A protein surface that mixes charged side chains with exposed hydrophobic ones is awkward to bind. A partner has to cover the greasy parts while compensating every charge it pulls out of water. The site here, on a response regulator from Spirochaetota (possibly a single domain of it), is such a surface, and it is rich in carboxylates.

Target sequence: MQSQPRLLIVEDEPILALELKEDLHDAGFLVVEVVADADKVLSAFLKHRPDLVLMDIKLYGFRDGIDSAVQIRGFYATPIIFLSSYPEADVKDRLLRTAPYLYLEKPYDLARLKEAVLRLLPGASS

Starting binder, a helical minibinder of 66 residues: QIAEVRRLLRRVVRLFRRFLRKHPDKAGEPRRMFRELLEAIKRGDYGGFDRIARRLVRLIRRLMRQ

The binder's first helix runs past target I15, E19, E22 and D23, its second reaches target E11, D12, D56 and K58, and both touch the target loop containing P107. Every structure and every effect on binding below comes from a computer prediction, not a measurement.

The first variant combines F34Y and L38V in the second helix, where F34 rests on target K106 and P107, and L38 on K106. The pair is predicted to strengthen binding and becomes the current lead. Y34 keeps the same partners, while the smaller V38 only grazes target L16 and S85. A hydroxyl may suit this partly polar loop, but the contacts offer no clear explanation, and neither substitution can be credited alone.

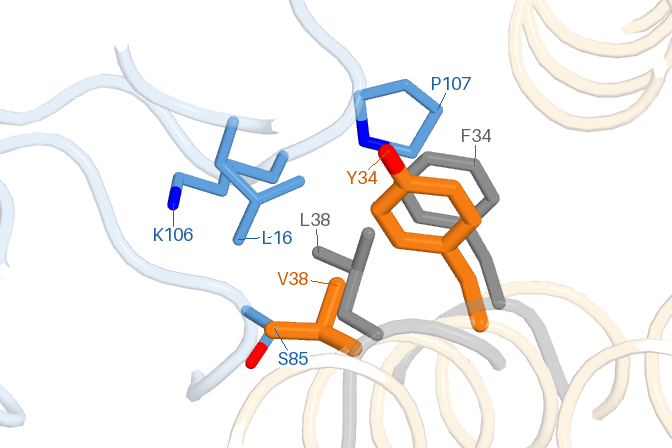
F34Y and L38V, with old side chains gray, new ones orange, and target L16, S85, K106 and P107 blue. The close-ups each come from a single predicted structure, whose polar contacts are dashed; the text follows the consensus of the predictions, so the two can differ.

Next come L9N and Y34D. L9, in the first helix, brushes target I15, L16 and E19, and Y34 lies on the K106–P107 loop. Predicted binding weakens greatly. The binder moves to a different pose, with N9 hydrogen bonding to target Y76 and the F75 backbone, and D34 pairing with target R49. Making both side chains small and polar probably removes packing that held the original arrangement.

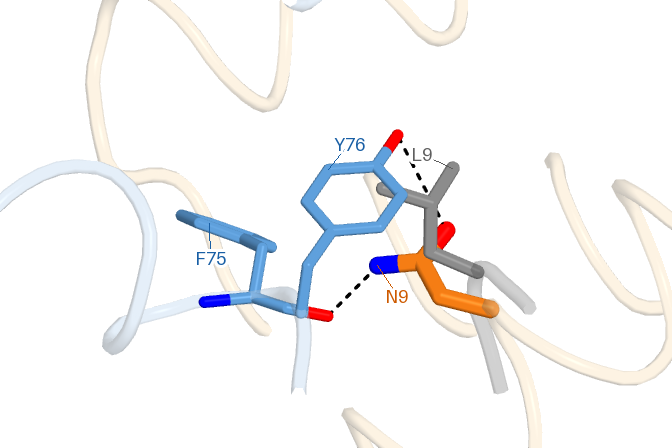
L9N beside target F75 and Y76, with the old binder laid onto the new pose.

I41L alters a second-helix residue that leans on target E13. It is predicted to strengthen binding and joins the current lead. L41 touches target I15 and L16 as well as E13. Leucine is the same size as isoleucine but branches farther from the backbone, which seems to bring its methyl groups onto the hydrophobic patch.

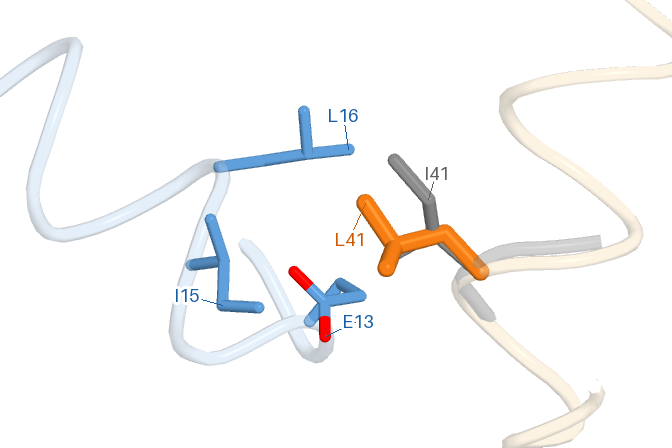
I41L with target E13, I15 and L16.

F16S replaces a first-helix ring that sits against target P107. The substitution is predicted to weaken binding. S16 still reaches the proline, but a small polar side chain is probably a poor replacement for a broad nonpolar face.

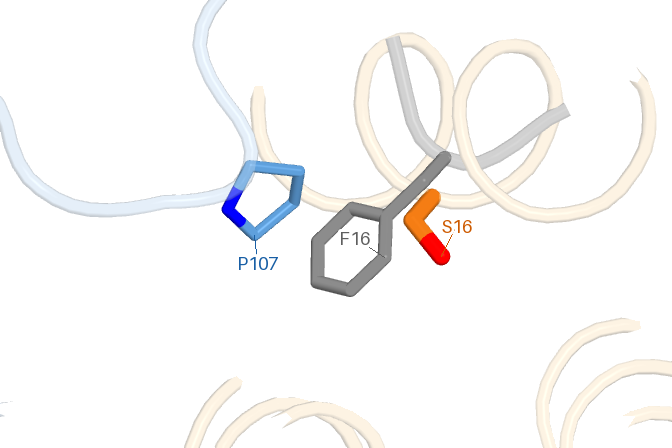
F16S with target P107.

R17V and R35Y change an arginine in each helix. R17 hydrogen bonds to the target Y108 backbone and touches L110; R35 hydrogen bonds to the target S85 backbone and lies against S85 and Y86. Together they are predicted to weaken binding sharply. V17 touches target Y108 and D109, and Y35 stays on S85 and Y86, but both backbone hydrogen bonds disappear. Those losses, along with less positive charge facing an acidic site, are plausible causes.

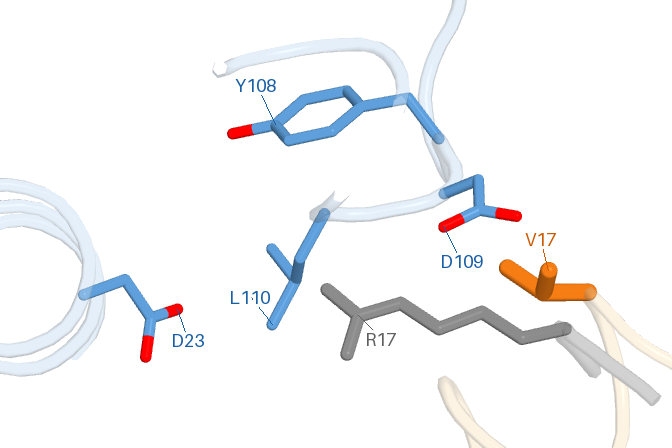
R17V with target D23, Y108, D109 and L110.

R31L and Y34L put leucines on neighboring turns of the second helix. R31 touches target E105 and hydrogen bonds to the K106 backbone, beside the Y34 ring on K106 and P107. The prediction is for much weaker binding. No reliable pose emerges, so we can only infer that leucines fail to replace the hydrogen bond, the ring or both.

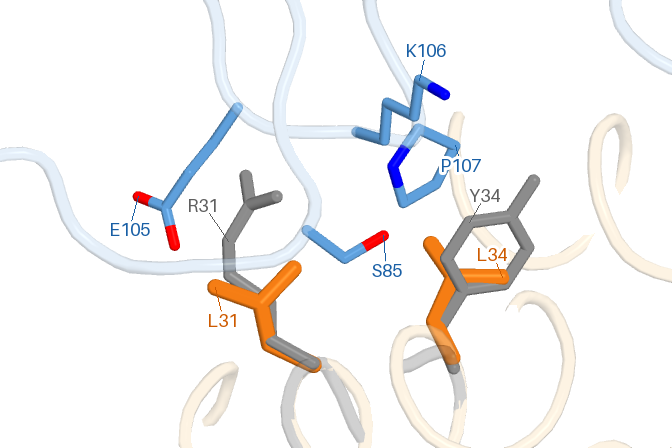
R31L and Y34L, laid onto the earlier design's pose, with target S85, E105, K106 and P107.

Y34R changes only that ring on target K106 and P107. It is predicted to weaken binding severely, again leaving the binder without a dependable placement. Arginine lacks an aromatic ring and would bring positive charge near the target lysine. Even on an acidic target, the immediate neighbors matter.

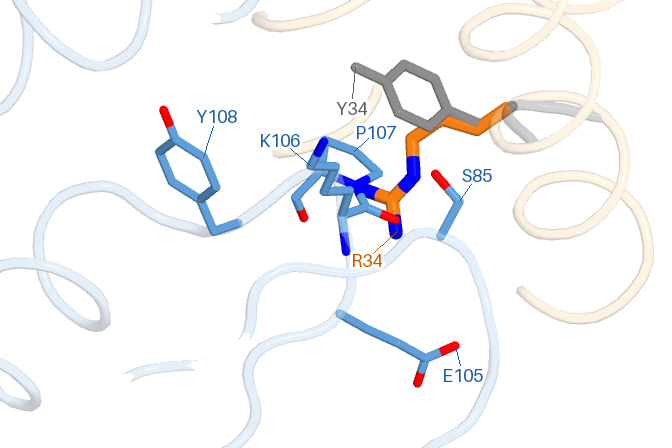
Y34R, laid onto the earlier design's pose, with target S85, E105, K106, P107 and Y108.

Another variant pairs Y34R with R6E. In the first helix, R6 lies on target I15 and L18 and forms salt bridges with E19 and E22. Binding is predicted to weaken greatly, and the pose is uncertain. A glutamate should repel those carboxylates, but Y34R does comparable damage alone, so this variant says little about position 6.

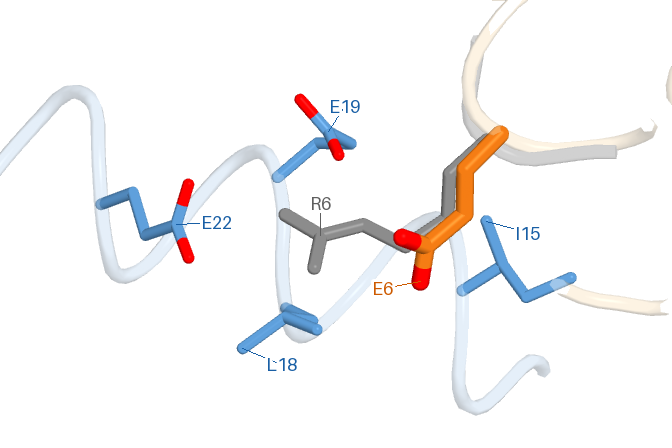
R6E, laid onto the earlier design's pose, with target I15, L18, E19 and E22.

E39D shortens a second-helix side chain that forms a salt bridge with target K58 and a hydrogen bond with Y86. Predicted binding is essentially unchanged, and the current lead stays. D39 keeps both interactions, suggesting that either length can deliver the carboxylate.

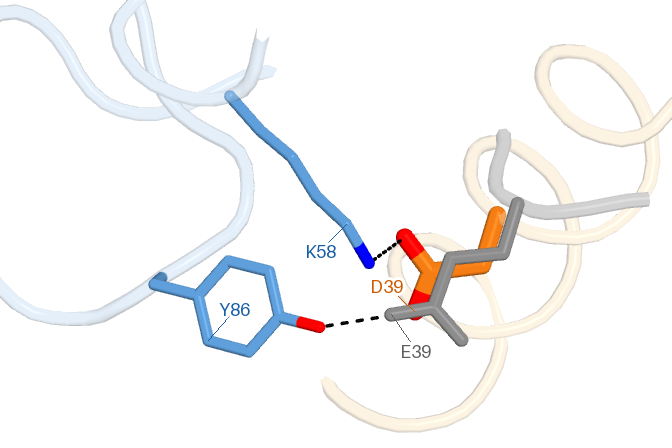
E39D with target K58 and Y86.

F16Y adds a hydroxyl to the ring on target P107. This is predicted to weaken binding. Y16 remains on the proline, while binder R31 trades its hydrogen bond to the target K106 backbone for a salt bridge with E105. The contacts do not settle the cause, but the serine and tyrosine results together suggest that position 16 prefers a wholly nonpolar side chain.

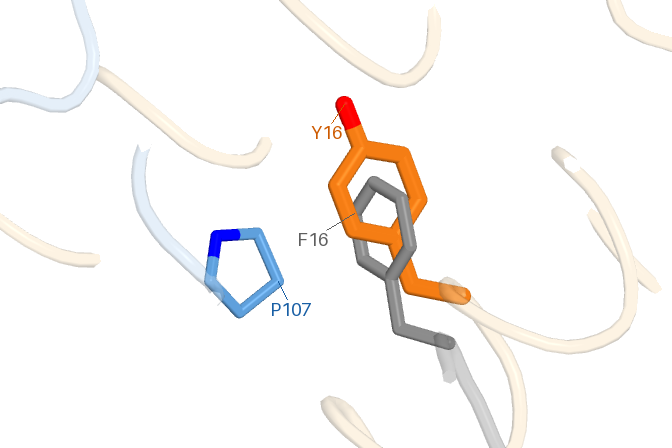
F16Y with target P107.

Q1S, L9F and E39D arrive together. Q1, at the binder's tip, has no steady target contact, L9 skims target I15, L16 and E19, and E39 engages target K58 and Y86. The combination is predicted to strengthen binding, and all three enter the current lead. F9 now packs against the residues leucine only skimmed, S1 stays free, and D39 keeps K58 but loses Y86. Binder R21 also gains a salt bridge with target D109. Since E39D alone was neutral, better filling by F9 is the likeliest explanation, though it is not tested separately.

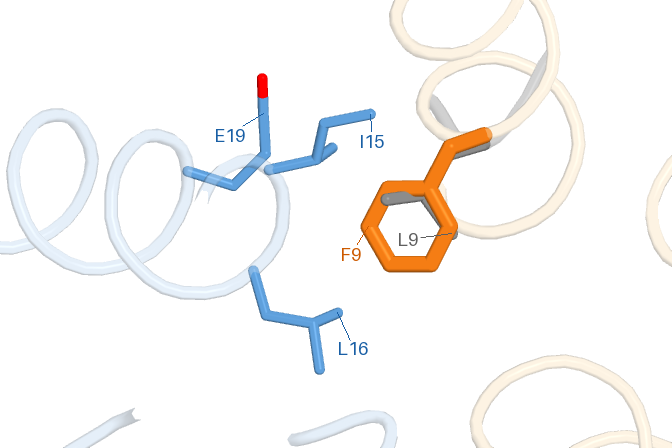
L9F with target I15, L16 and E19.

K22H and M33I change residues in the first and second helices that make no lasting contact with the target. Predicted binding stays about level, and the pair is not kept. Neither new side chain engages the target either.

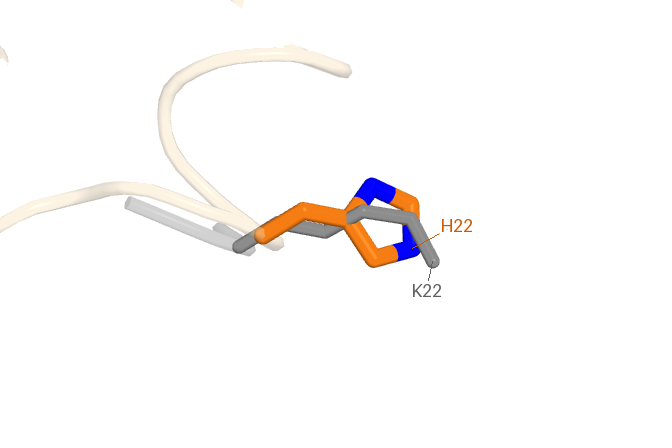
K22H, with no target residue close enough to draw.

R6Y and R11E both lie in the first helix. R6 bridges target E19 and E22 and covers I15 and L18, whereas R11 has no steady partner. The variant is predicted to weaken binding substantially. Y6 touches target L18, E19 and E22 and hydrogen bonds to E22, but cannot form salt bridges. E11 on the binder makes no contact, though its reversed charge may be unfavorable near an acidic surface.

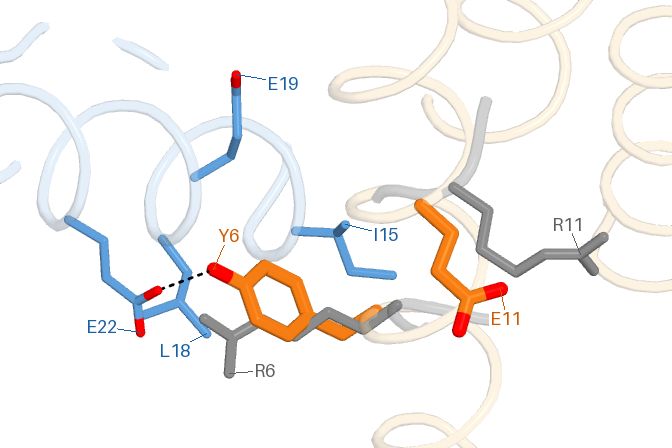
R6Y and R11E with target I15, L18, E19 and E22.

R21K and G28R follow. R21, in the first helix, pairs with target D109, and G28, in the second, has no regular contact. There is little predicted change in binding, so the current lead stands. K21 scarcely reaches D109, and R28 finds no partner. This peripheral salt bridge appears dispensable, unless the added charge at 28 offsets its loss.

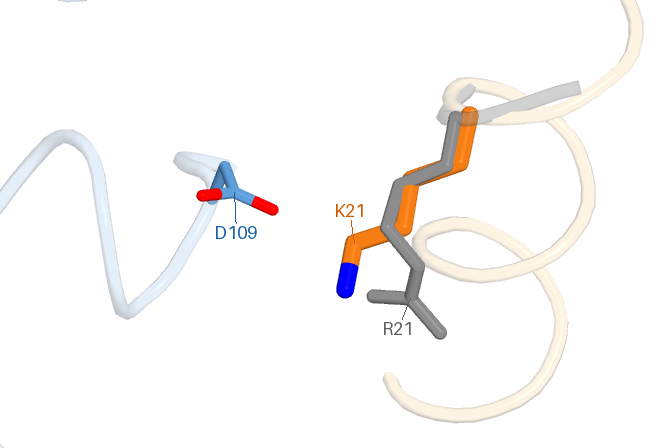
R21K with target D109.

R6K and F16R alter the arginine on target E19 and E22 and the ring on target P107. A large weakening of binding is predicted, with no trustworthy pose. Lysine preserves the charge at 6, so suspicion falls on F16R, consistent with the other polar replacements there, but the effects cannot be separated.

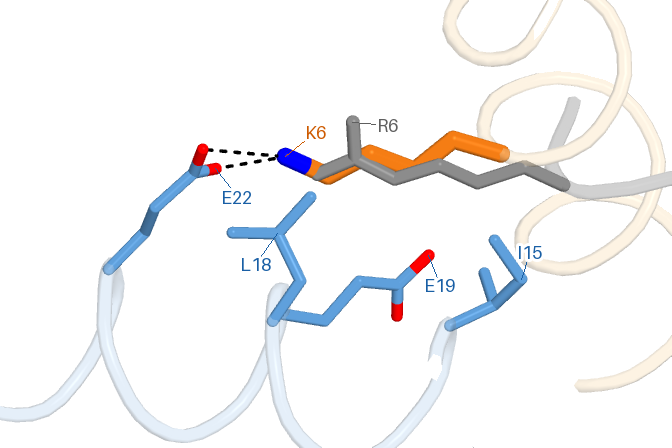
R6K with target I15, L18, E19 and E22.

V57E changes a third-helix residue with no steady target contact. It leaves predicted binding about the same and is not adopted. E57 also stays off the interface. Binder K42 comes close to the like-charged target K106, apparently at little cost.

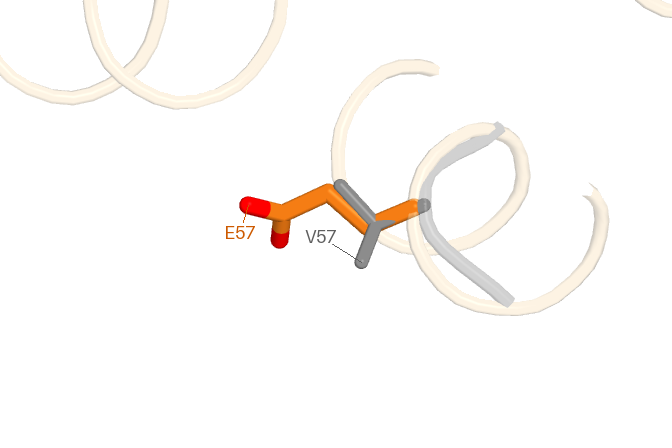
V57E, with no target residue close enough to draw.

R6Y is also paired with R21K, replacing the arginines that bridge to target E19 and E22 and to D109, respectively. This is predicted to weaken binding. Y6 packs on target I15, L18 and E19 and hydrogen bonds to E22, while K21 hardly meets D109. Binder R10 and R17 gain salt bridges with target D23 and E19, evidently without making up the difference. Because R21K was tolerated alongside G28R, the lost charge at 6 is the more likely cause.

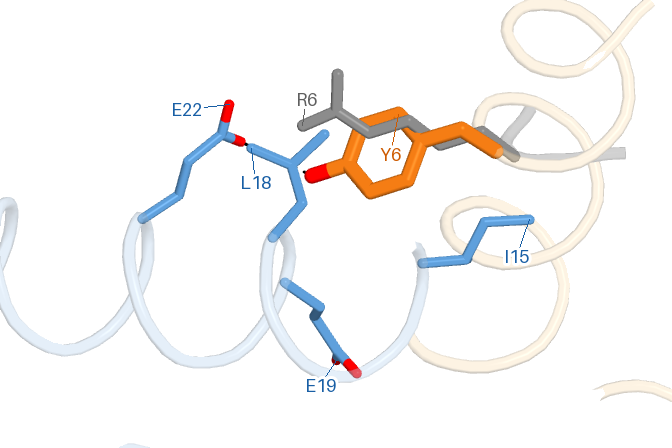
R6Y with target I15, L18, E19 and E22.

The best design overall carries Q1S, L9F, F34Y, L38V, E39D and I41L. It is predicted to bind much more strongly than the start, with a confidently modelled interface.

Final sequence: SIAEVRRLFRRVVRLFRRFLRKHPDKAGEPRRMYRELVDALKRGDYGGFDRIARRLVRLIRRLMRQ

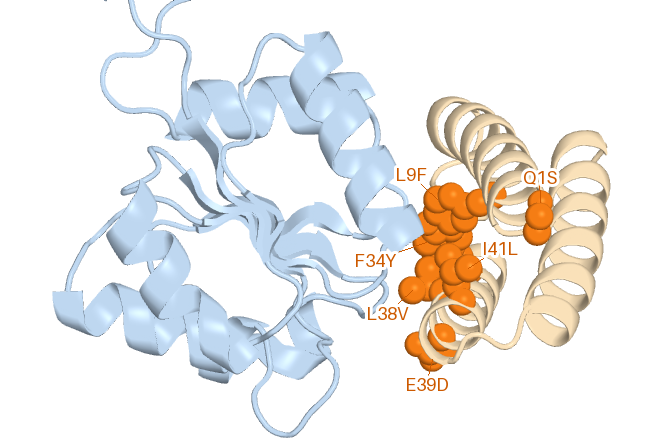
The final complex, with the target pale blue, the binder pale orange, and side chains that differ from the start as orange spheres.

For this target, the predictions favor well-fitted hydrophobic side chains bordered by complementary charges. The patch at target I15 and L16 suits leucine at binder position 41 and probably phenylalanine at 9. The target K106–P107 loop favors rings: phenylalanine at 16 and an aromatic such as tyrosine at 34. Around these, the modelled interface uses R6 against target E19 and E22, R17 and R31 for hydrogen bonds to the target backbone, R35 on target S85 and Y86, either acidic residue at 39 for target K58, and K42, never varied, among target E11, D12 and D56. The predictions argue against polar groups at 16, nonaromatic residues at 34, and removing the arginines at 6, 17, 31 or 35, although those arginines were only changed alongside other substitutions.